The binder covers a stretch of beta sheet, and the loops at its edges, on a GrlR family regulatory protein from Herbaspirillum. Glycines and an alanine leave parts of this surface low, among valines, leucines and aromatic rings, while a lysine and exposed backbone offer polar partners. All structures and binding effects described here are computed predictions, and none has been measured.

Target sequence: MKDGFYKVAFHALQPGSGGVVVLRDGQVQGADPQFLYSGSLTQSGDNLSASLTIAGYVPGATSVFGTGGNKFQLQVTGKASGSGFQLSGNSPVPGQPPIQIHGTLIAQLPL

Starting binder, a 92-residue miniprotein: SKSALEFLAIFIENLEKFLDLYLDEKAEESSAKKIFRKMAILYKRYSKRSGSEESKKMAEKMQEFLKKEVSKEEMLRLFLEMELFLMREAFQ

Structure prediction before any mutation:
Amino acid sequence: MKDGFYKVAFHALQPGSGGVVVLRDGQVQGADPQFLYSGSLTQSGDNLSASLTIAGYVPGATSVFGTGGNKFQLQVTGKASGSGFQLSGNSPVPGQPPIQIHGTLIAQLPL
Amino acid sequence: SKSALEFLAIFIENLEKFLDLYLDEKAEESSAKKIFRKMAILYKRYSKRSGSEESKKMAEKMQEFLKKEVSKEEMLRLFLEMELFLMREAFQ
């Protein structure tokens, strides 16, 4: 995957508005209006794996899993496709459907 | 600070709206510029509260962009520079 900015969309128990993430040297940082994202991404061929920490930063933050703003972890895997990606992973809440994440490259680094 | 995080929420919301217009081939560039203008005003207020020289220089650059005809691609690059700065502040 190219280092850069990605517009991301989430599909889980509840729809999310999505966010903007930066990928740089295998490191991920991003935000939406309610949550901060951080972690790492590795790639082997077209296969992607990411380990993310998600934390609410506004009062009343509610995740796409229906949980509050407390910090939690996500493990996601998927594929690079063109200039974007698709990832999925288990919900942090047992028994919920998996989260689906779609990303589109907005701009490459360096800017 | 809590004000920096409150501003980040507003910034990301407006960046997402800007991106929707930026990616829409049918959207008029004037619509994206309206969002940029709104954010230039809000960021100038934030930069005064922050006191950071880096944030003040960014606010000045946004004001200069409003005075001249710049492309939506140039506006996007400035928004993304702002995001990098705000993310650095958020993760400290």
């Amino acid at each position: 995957m190219k280092d850069g900015f990605y517009k991301v969309a989430f599909h889980a128990l509840q729809p999310g508005s999505g966010g903007v993430v930066v990928l740089r040297d295998g490191q991920v940082q991003g935000a939406d209006p309610q949550f901060l994202y951080s972690g790492s991404l590795t790639q082997s061929g077209d296969n992607l794996s990411a380990s993310l920490t998600i934390a609410g930063y506004v009062p009343g933050a509610t995740s796409v899993f229906g949980t509050g703003g407390n910090k939690f972890q996500l493990q996601v895997t998927g594929k690079a496709s063109g200039s974007g990606f698709q990832l999925s992973g288990n919900s942090p809440v047992p028994g919920q459907p998996p989260i689906q994440i779609h990303g589109t490259l907005i701009a490459q680094l360096p800017l | 600070s809590k004000s920096a995080l409150e501003f980040l929420a507003i910034f990301i919301e407006n960046l997402e709206k800007f991106l929707d217009l930026y990616l829409d081939e049918k959207a008029e560039e004037s619509s994206a510029k309206k969002i940029f203008r709104k954010m230039a005003i809000l960021y100038k207020r934030y930069s005064k509260r922050s006191g950071s020289e880096e944030s003040k220089k960014m606010a000045e650059k946004m004001q200069e962009f409003l005075k001249k005809e710049v492309s939506k691609e140039e506006m996007l690059r400035l928004f993304l520079e702002m995001e990098l700065f705000l993310m650095r502040e958020a993760f400290q």

The binder meets the target with two helices. On helix 1, L5, L8 and A9 gather around target Y57, I12 lies over target A31, D32 and P33, and L15 meets target V20. Further along, binder E16, L19, D20 and L23 cover target G18, G19, K7 and I106. Helix 4 runs from target I106 and L111, past F5 and V22, to L36 and S38. Each round mutates the best design so far, called the incumbent, and is judged against it.

## Round 1: R77Y

What happens when R77Y puts an aromatic ring on binder helix 4? The mutation is predicted to be tolerated, with no real change in rank. The arginine lies against target L111 and hydrogen bonds to its backbone, whereas the tyrosine only grazes target A107 and L111. Elsewhere, binder L8 gains contact with target A31. The arginine's hydrogen bond appears dispensable, and the starting design remains the incumbent.

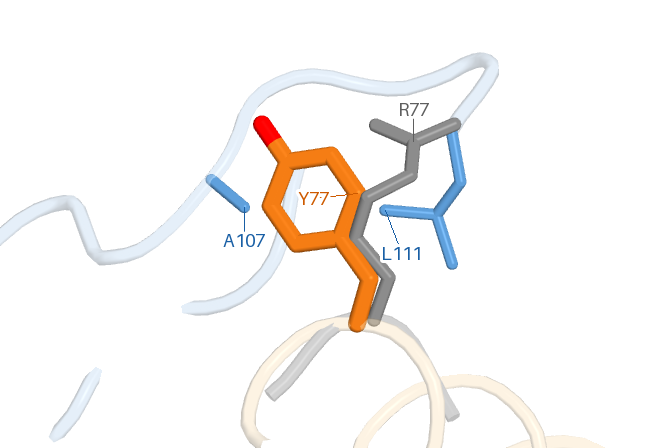
R77Y beside target A107 and L111, with the old side chain in gray, the new one in orange and target residues in blue. Each close-up shows one of several predicted models, with close polar atoms joined by dashes; only those that persist from model to model count as bonds in the text.

## Round 2: A9G, L15I and L19A

How does helix 1 respond to A9G, L15I and L19A together? Predicted affinity is far lower, and the variant is dropped. All three positions loosen their hold: binder residue 9 on target P33 and Y57, residue 15 on target V20, and residue 19 on target K7 and I106. Glycine and alanine remove nonpolar bulk, and isoleucine branches closer to the backbone than leucine. Poorer packing is the likely cause, though no single mutation can be blamed.

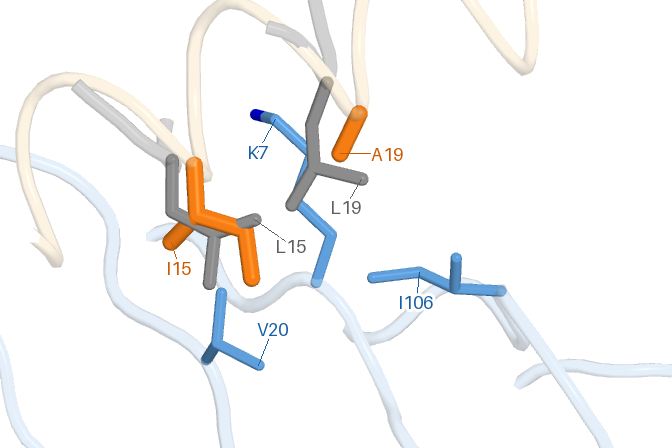
L19A and L15I with target K7, V20 and I106.

## Round 3: L5N

What does L5N, a polar replacement near the start of helix 1, do? It is predicted to be advantageous. The leucine simply rests against target Y57, while the asparagine keeps that contact and adds a hydrogen bond to the tyrosine's backbone. Loops often leave backbone groups free, so a short amide plausibly suits this spot. On helix 4, binder M87 takes over from F91 in touching target Q29, and binder E83 loses target F5. L5N is carried forward in the new incumbent.

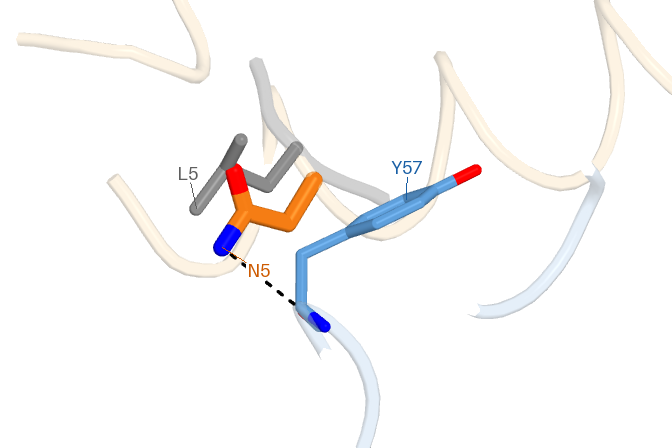
L5N next to target Y57.

## Round 4: E16P, L23T and E83G

What follows from E16P and L23T on helix 1, combined with E83G on helix 4? The variant ranks far lower and is set aside. In the incumbent, E16 forms a salt bridge with target K7 and a hydrogen bond to the backbone of target G19, while L23 meets target I106 and E83 meets target V20. The variant cannot be placed reliably on the target, so its contacts are unknown. Proline interrupts helical hydrogen bonding and glycine adds flexibility, so both binding helices may be weakened.

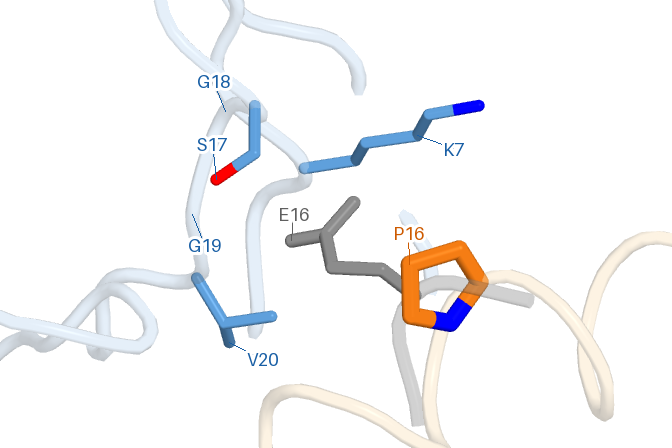
E16P with target K7 and the stretch from S17 to V20.

## Round 5: S31Q

Does S31Q, on helix 2, make a difference? Predicted affinity is essentially unchanged. Neither serine nor glutamine keeps a lasting contact with the target, which fits a neutral exchange of polar residues away from the interface. The incumbent keeps S31.

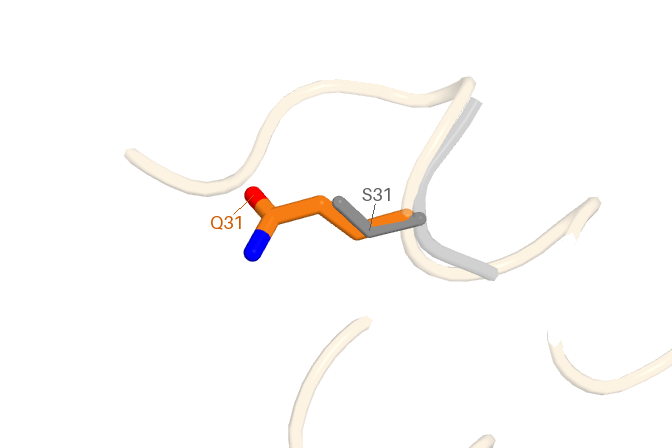
S31Q, with no target residue near enough to be drawn.

## Round 6: R77K

What comes of exchanging one positive side chain for another on helix 4, with R77K? The design ranks about level, and the incumbent stands. By now the arginine only brushes target L111, and the lysine does the same. Together with the tyrosine of round 1, this suggests that binder position 77 contributes little.

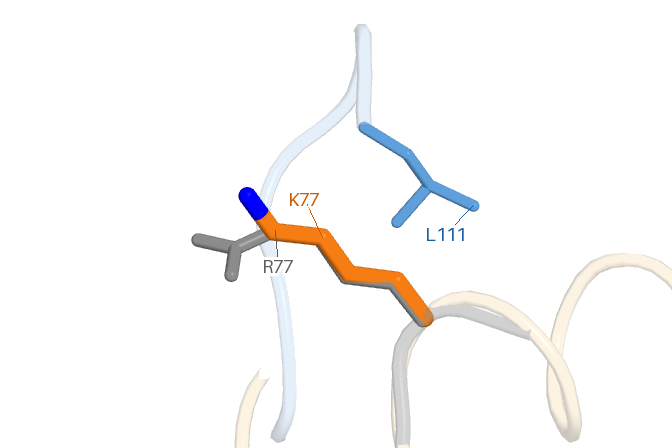
R77K beside target L111.

## Round 7: N5V

How does the design fare with N5V near the start of helix 1? The modelled interface deteriorates. Valine still touches target Y57, but its side chain cannot hydrogen bond to the backbone. Binder A9 also loses target P33, and binder E16 loses its salt bridge with target K7 and its packing against G19. Both leucine and valine rank below asparagine here, which supports a role for the polar contact. N5 stays.

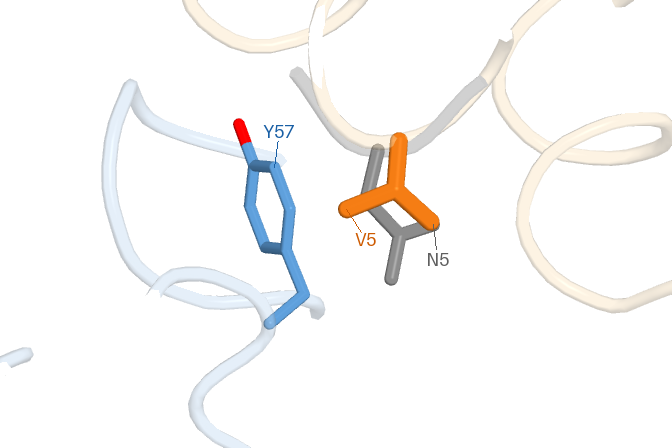
N5V next to target Y57.

## Round 8: D20S, L76A and L80F

What is the effect of D20S on helix 1 together with L76A and L80F on helix 4? The set is predicted to be severely damaging and is not kept. In the incumbent, D20 pairs with the charge of target K7, L76 skims target I106, and L80 nestles against target F5 and L111. No dependable bound arrangement emerges for the variant. Losing the salt bridge or forcing a rigid ring into the leucine's place could be responsible, but these effects cannot be separated.

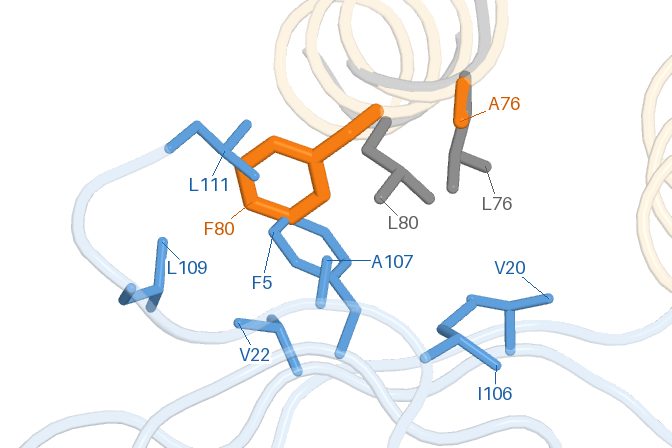
L80F and L76A, with the variant laid onto the earlier design's pose, near target residues including F5, I106 and L111.

## Round 9: L15F

How does a larger side chain in the middle of helix 1, L15F, compare? It ranks lower, so the leucine stays. Both side chains contact target V20, and binder R77 even regains its hydrogen bond to the backbone of target L111. The contacts therefore do not explain the decline. One possibility is that a flat ring fits this space less comfortably than leucine.

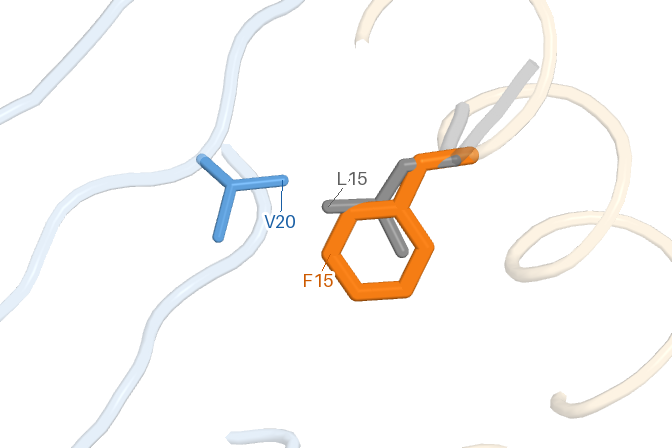
L15F beside target V20.

## Round 10: N5S, L8Y and E16Q

What do N5S, L8Y and E16Q, all on helix 1, add up to? They are predicted to be tolerated, with no net gain. The serine loses the backbone hydrogen bond and hardly reaches target Y57, while the new tyrosine spans target Y57 and A31. The glutamine gives up target K7 and G19 for a hydrogen bond to the backbone of G18 and contact with P33.

On helix 4, binder F91 gains target Y57, binder E83 loses target V20, and binder M87 loses target A31. Gains may be offsetting losses, so these mutations need not be neutral individually. The incumbent is unchanged.

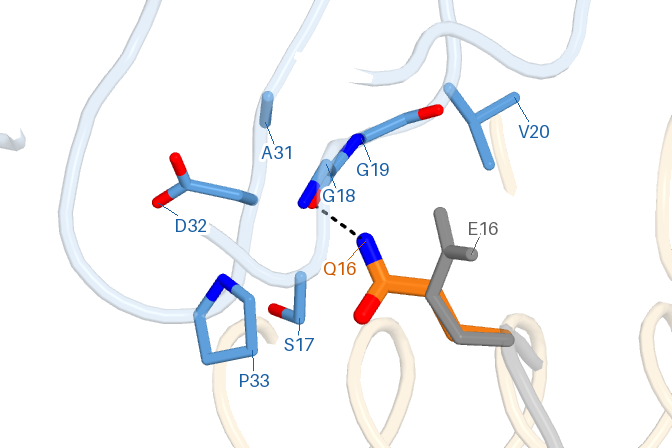
E16Q with target S17 to V20 and A31 to P33.

## Round 11: I12M, E16N and M75Q

Where do I12M and E16N on helix 1, with M75Q on helix 4, leave the design? Predicted affinity is higher, and all three join L5N in the new incumbent. Methionine keeps the isoleucine's contacts with target A31, D32 and P33 and also reaches V20. The asparagine hydrogen bonds to the backbone of target G18, replacing the glutamate's links to K7 and G19. Binder residue 75 has no persistent target contact in either form. Elsewhere, binder L80 gains target I106 and binder A9 loses target P33.

A long, flexible nonpolar chain may follow this low part of the sheet better than a branched one, and a short amide may suit the exposed glycine backbone. Since the mutations arrive together, the credit belongs to the set.

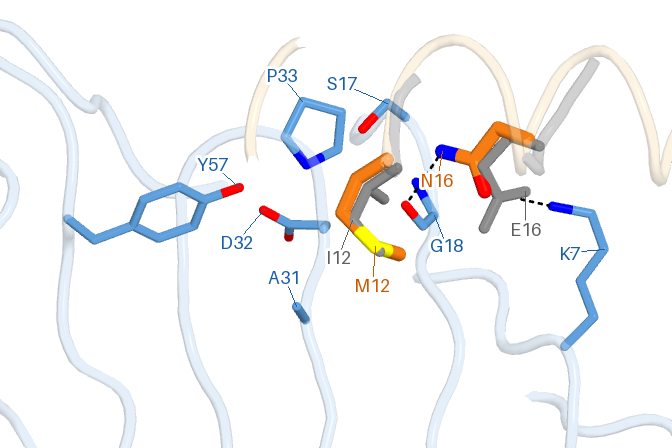
I12M and E16N among target K7, S17, G18, A31, D32, P33 and Y57.

## Round 12: M12D

What happens when M12D brings a negative charge to helix 1? The mutation is predicted to be damaging. Aspartate still touches target A31, D32 and P33 and adds a hydrogen bond to Y57, but it no longer reaches V20. Binder E83 also loses target V20, and binder R77 loses target L111. The new bond probably cannot repay the lost nonpolar contact and the cost of partly burying a charge near target D32. M12 is retained.

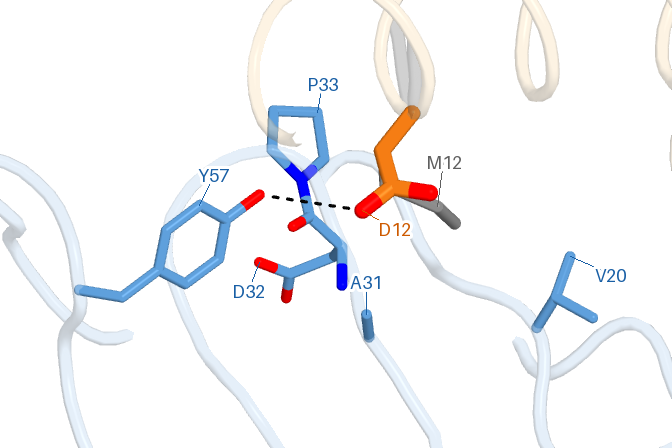
M12D with target V20, A31, D32, P33 and Y57.

## Round 13: E13K

Does reversing a charge on helix 1 with E13K matter? The modelled interface holds steady. Glutamate and lysine both lean on target P33, a contact that their hydrocarbon stems can presumably supply whatever the charge at the tip. The incumbent keeps E13.

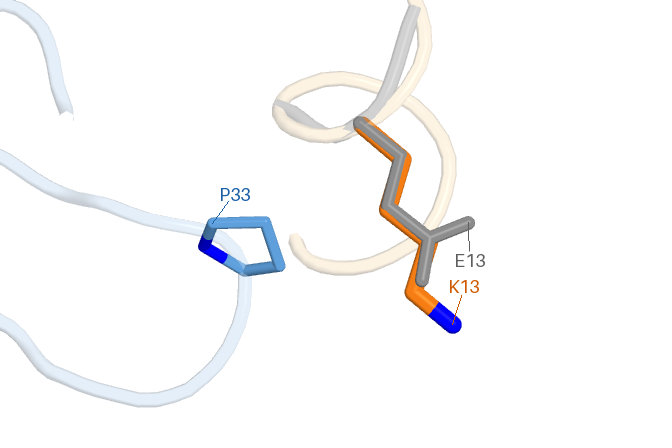
E13K beside target P33.

## Round 14: N16D

What results when N16D turns an amide on helix 1 into an acid of similar size? Predicted affinity stays about the same. The hydrogen bond to the backbone of target G18 gives way to a salt bridge with target K7. The two polar interactions seem to be of similar value here, and N16 remains.

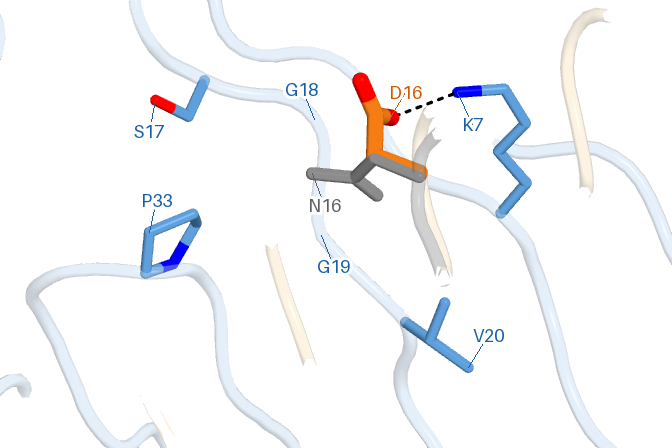
N16D with target K7, S17 to V20, and P33.

## Round 15: E83K

How does a charge reversal on helix 4, E83K, turn out? The design ranks lower, and E83 stays. Lysine keeps the contact with target V20 and adds a hydrogen bond to its backbone, so the contacts alone do not account for the result. A positive charge may be less welcome in these surroundings. As in round 12, an added hydrogen bond does not guarantee a better prediction.

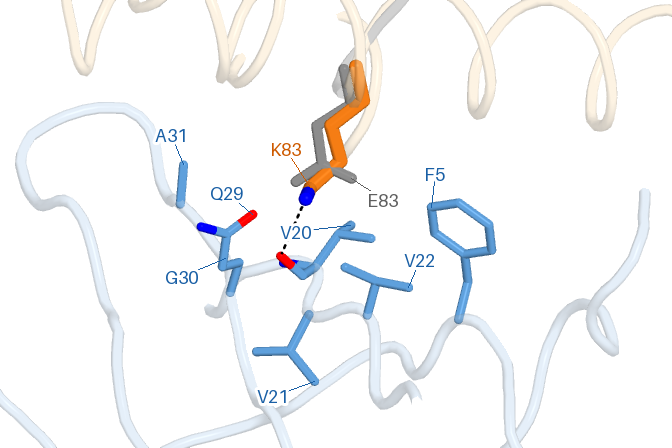
E83K with target F5, V20 to V22, and Q29 to A31.

## Round 16: E13N

What does a shorter, uncharged side chain on helix 1, E13N, bring? It is predicted to be tolerated, leaving the rank much as it is. Asparagine touches target P33 just as glutamate does. Negative, positive and neutral residues all perform alike at binder position 13, so charge seems unimportant there. The incumbent stands.

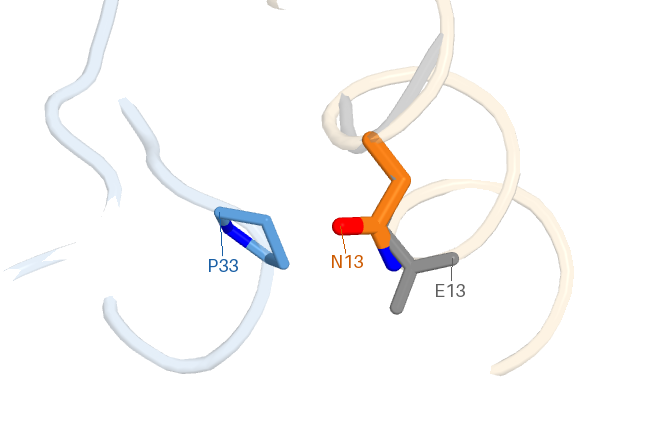
E13N next to target P33.

## What the target wants from a binder

The best design overall is the incumbent from round 11, carrying L5N, I12M, E16N and M75Q. It ranks far higher than the start, and its interface is predicted with confidence.

Final sequence: SKSANEFLAIFMENLNKFLDLYLDEKAEESSAKKIFRKMAILYKRYSKRSGSEESKKMAEKMQEFLKKEVSKEEQLRLFLEMELFLMREAFQ

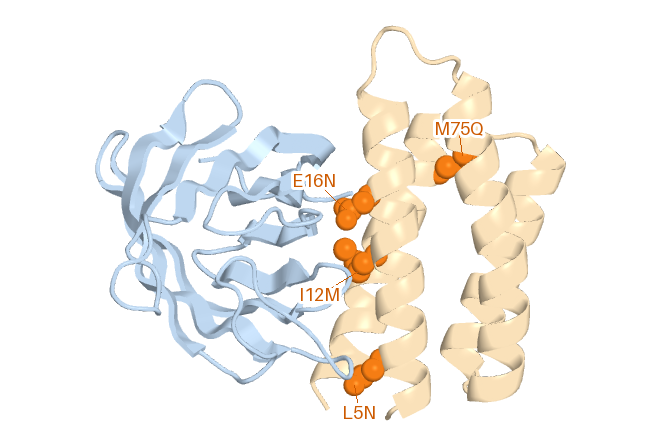
The whole final complex, with the target in pale blue, the binder in pale orange and the side chains that differ from the start as orange spheres.

The predictions favor a nonpolar core laid across the sheet. On helix 1, that means methionine at position 12 to span target V20 and A31 to P33, leucine at 15 against target V20, and leucine at 19 against target K7 and I106, although the evidence for 19 comes only from a combined change. On helix 4, binder L80 and L84 cover the patch formed by target F5, V22, I106 and L111, while binder M87, A90 and F91 cover target Q29 to A31, L36 and S38. These helix 4 roles rest on modelled contacts, as none of the five is mutated alone.

Beside the target's loops, the predictions favor short polar side chains. Asparagine at binder position 5 reaches the backbone of target Y57, and position 16 can use either asparagine for the backbone of target G18 or aspartate for target K7. Binder positions 13, 31 and 77 accept every replacement tried.

The predictions disfavor leucine or valine at binder position 5, aspartate at 12, phenylalanine at 15 and lysine at 83. The largest predicted losses come from combined mutations that shrink or reshape several interface side chains, in some cases also putting glycine or proline into the binding helices.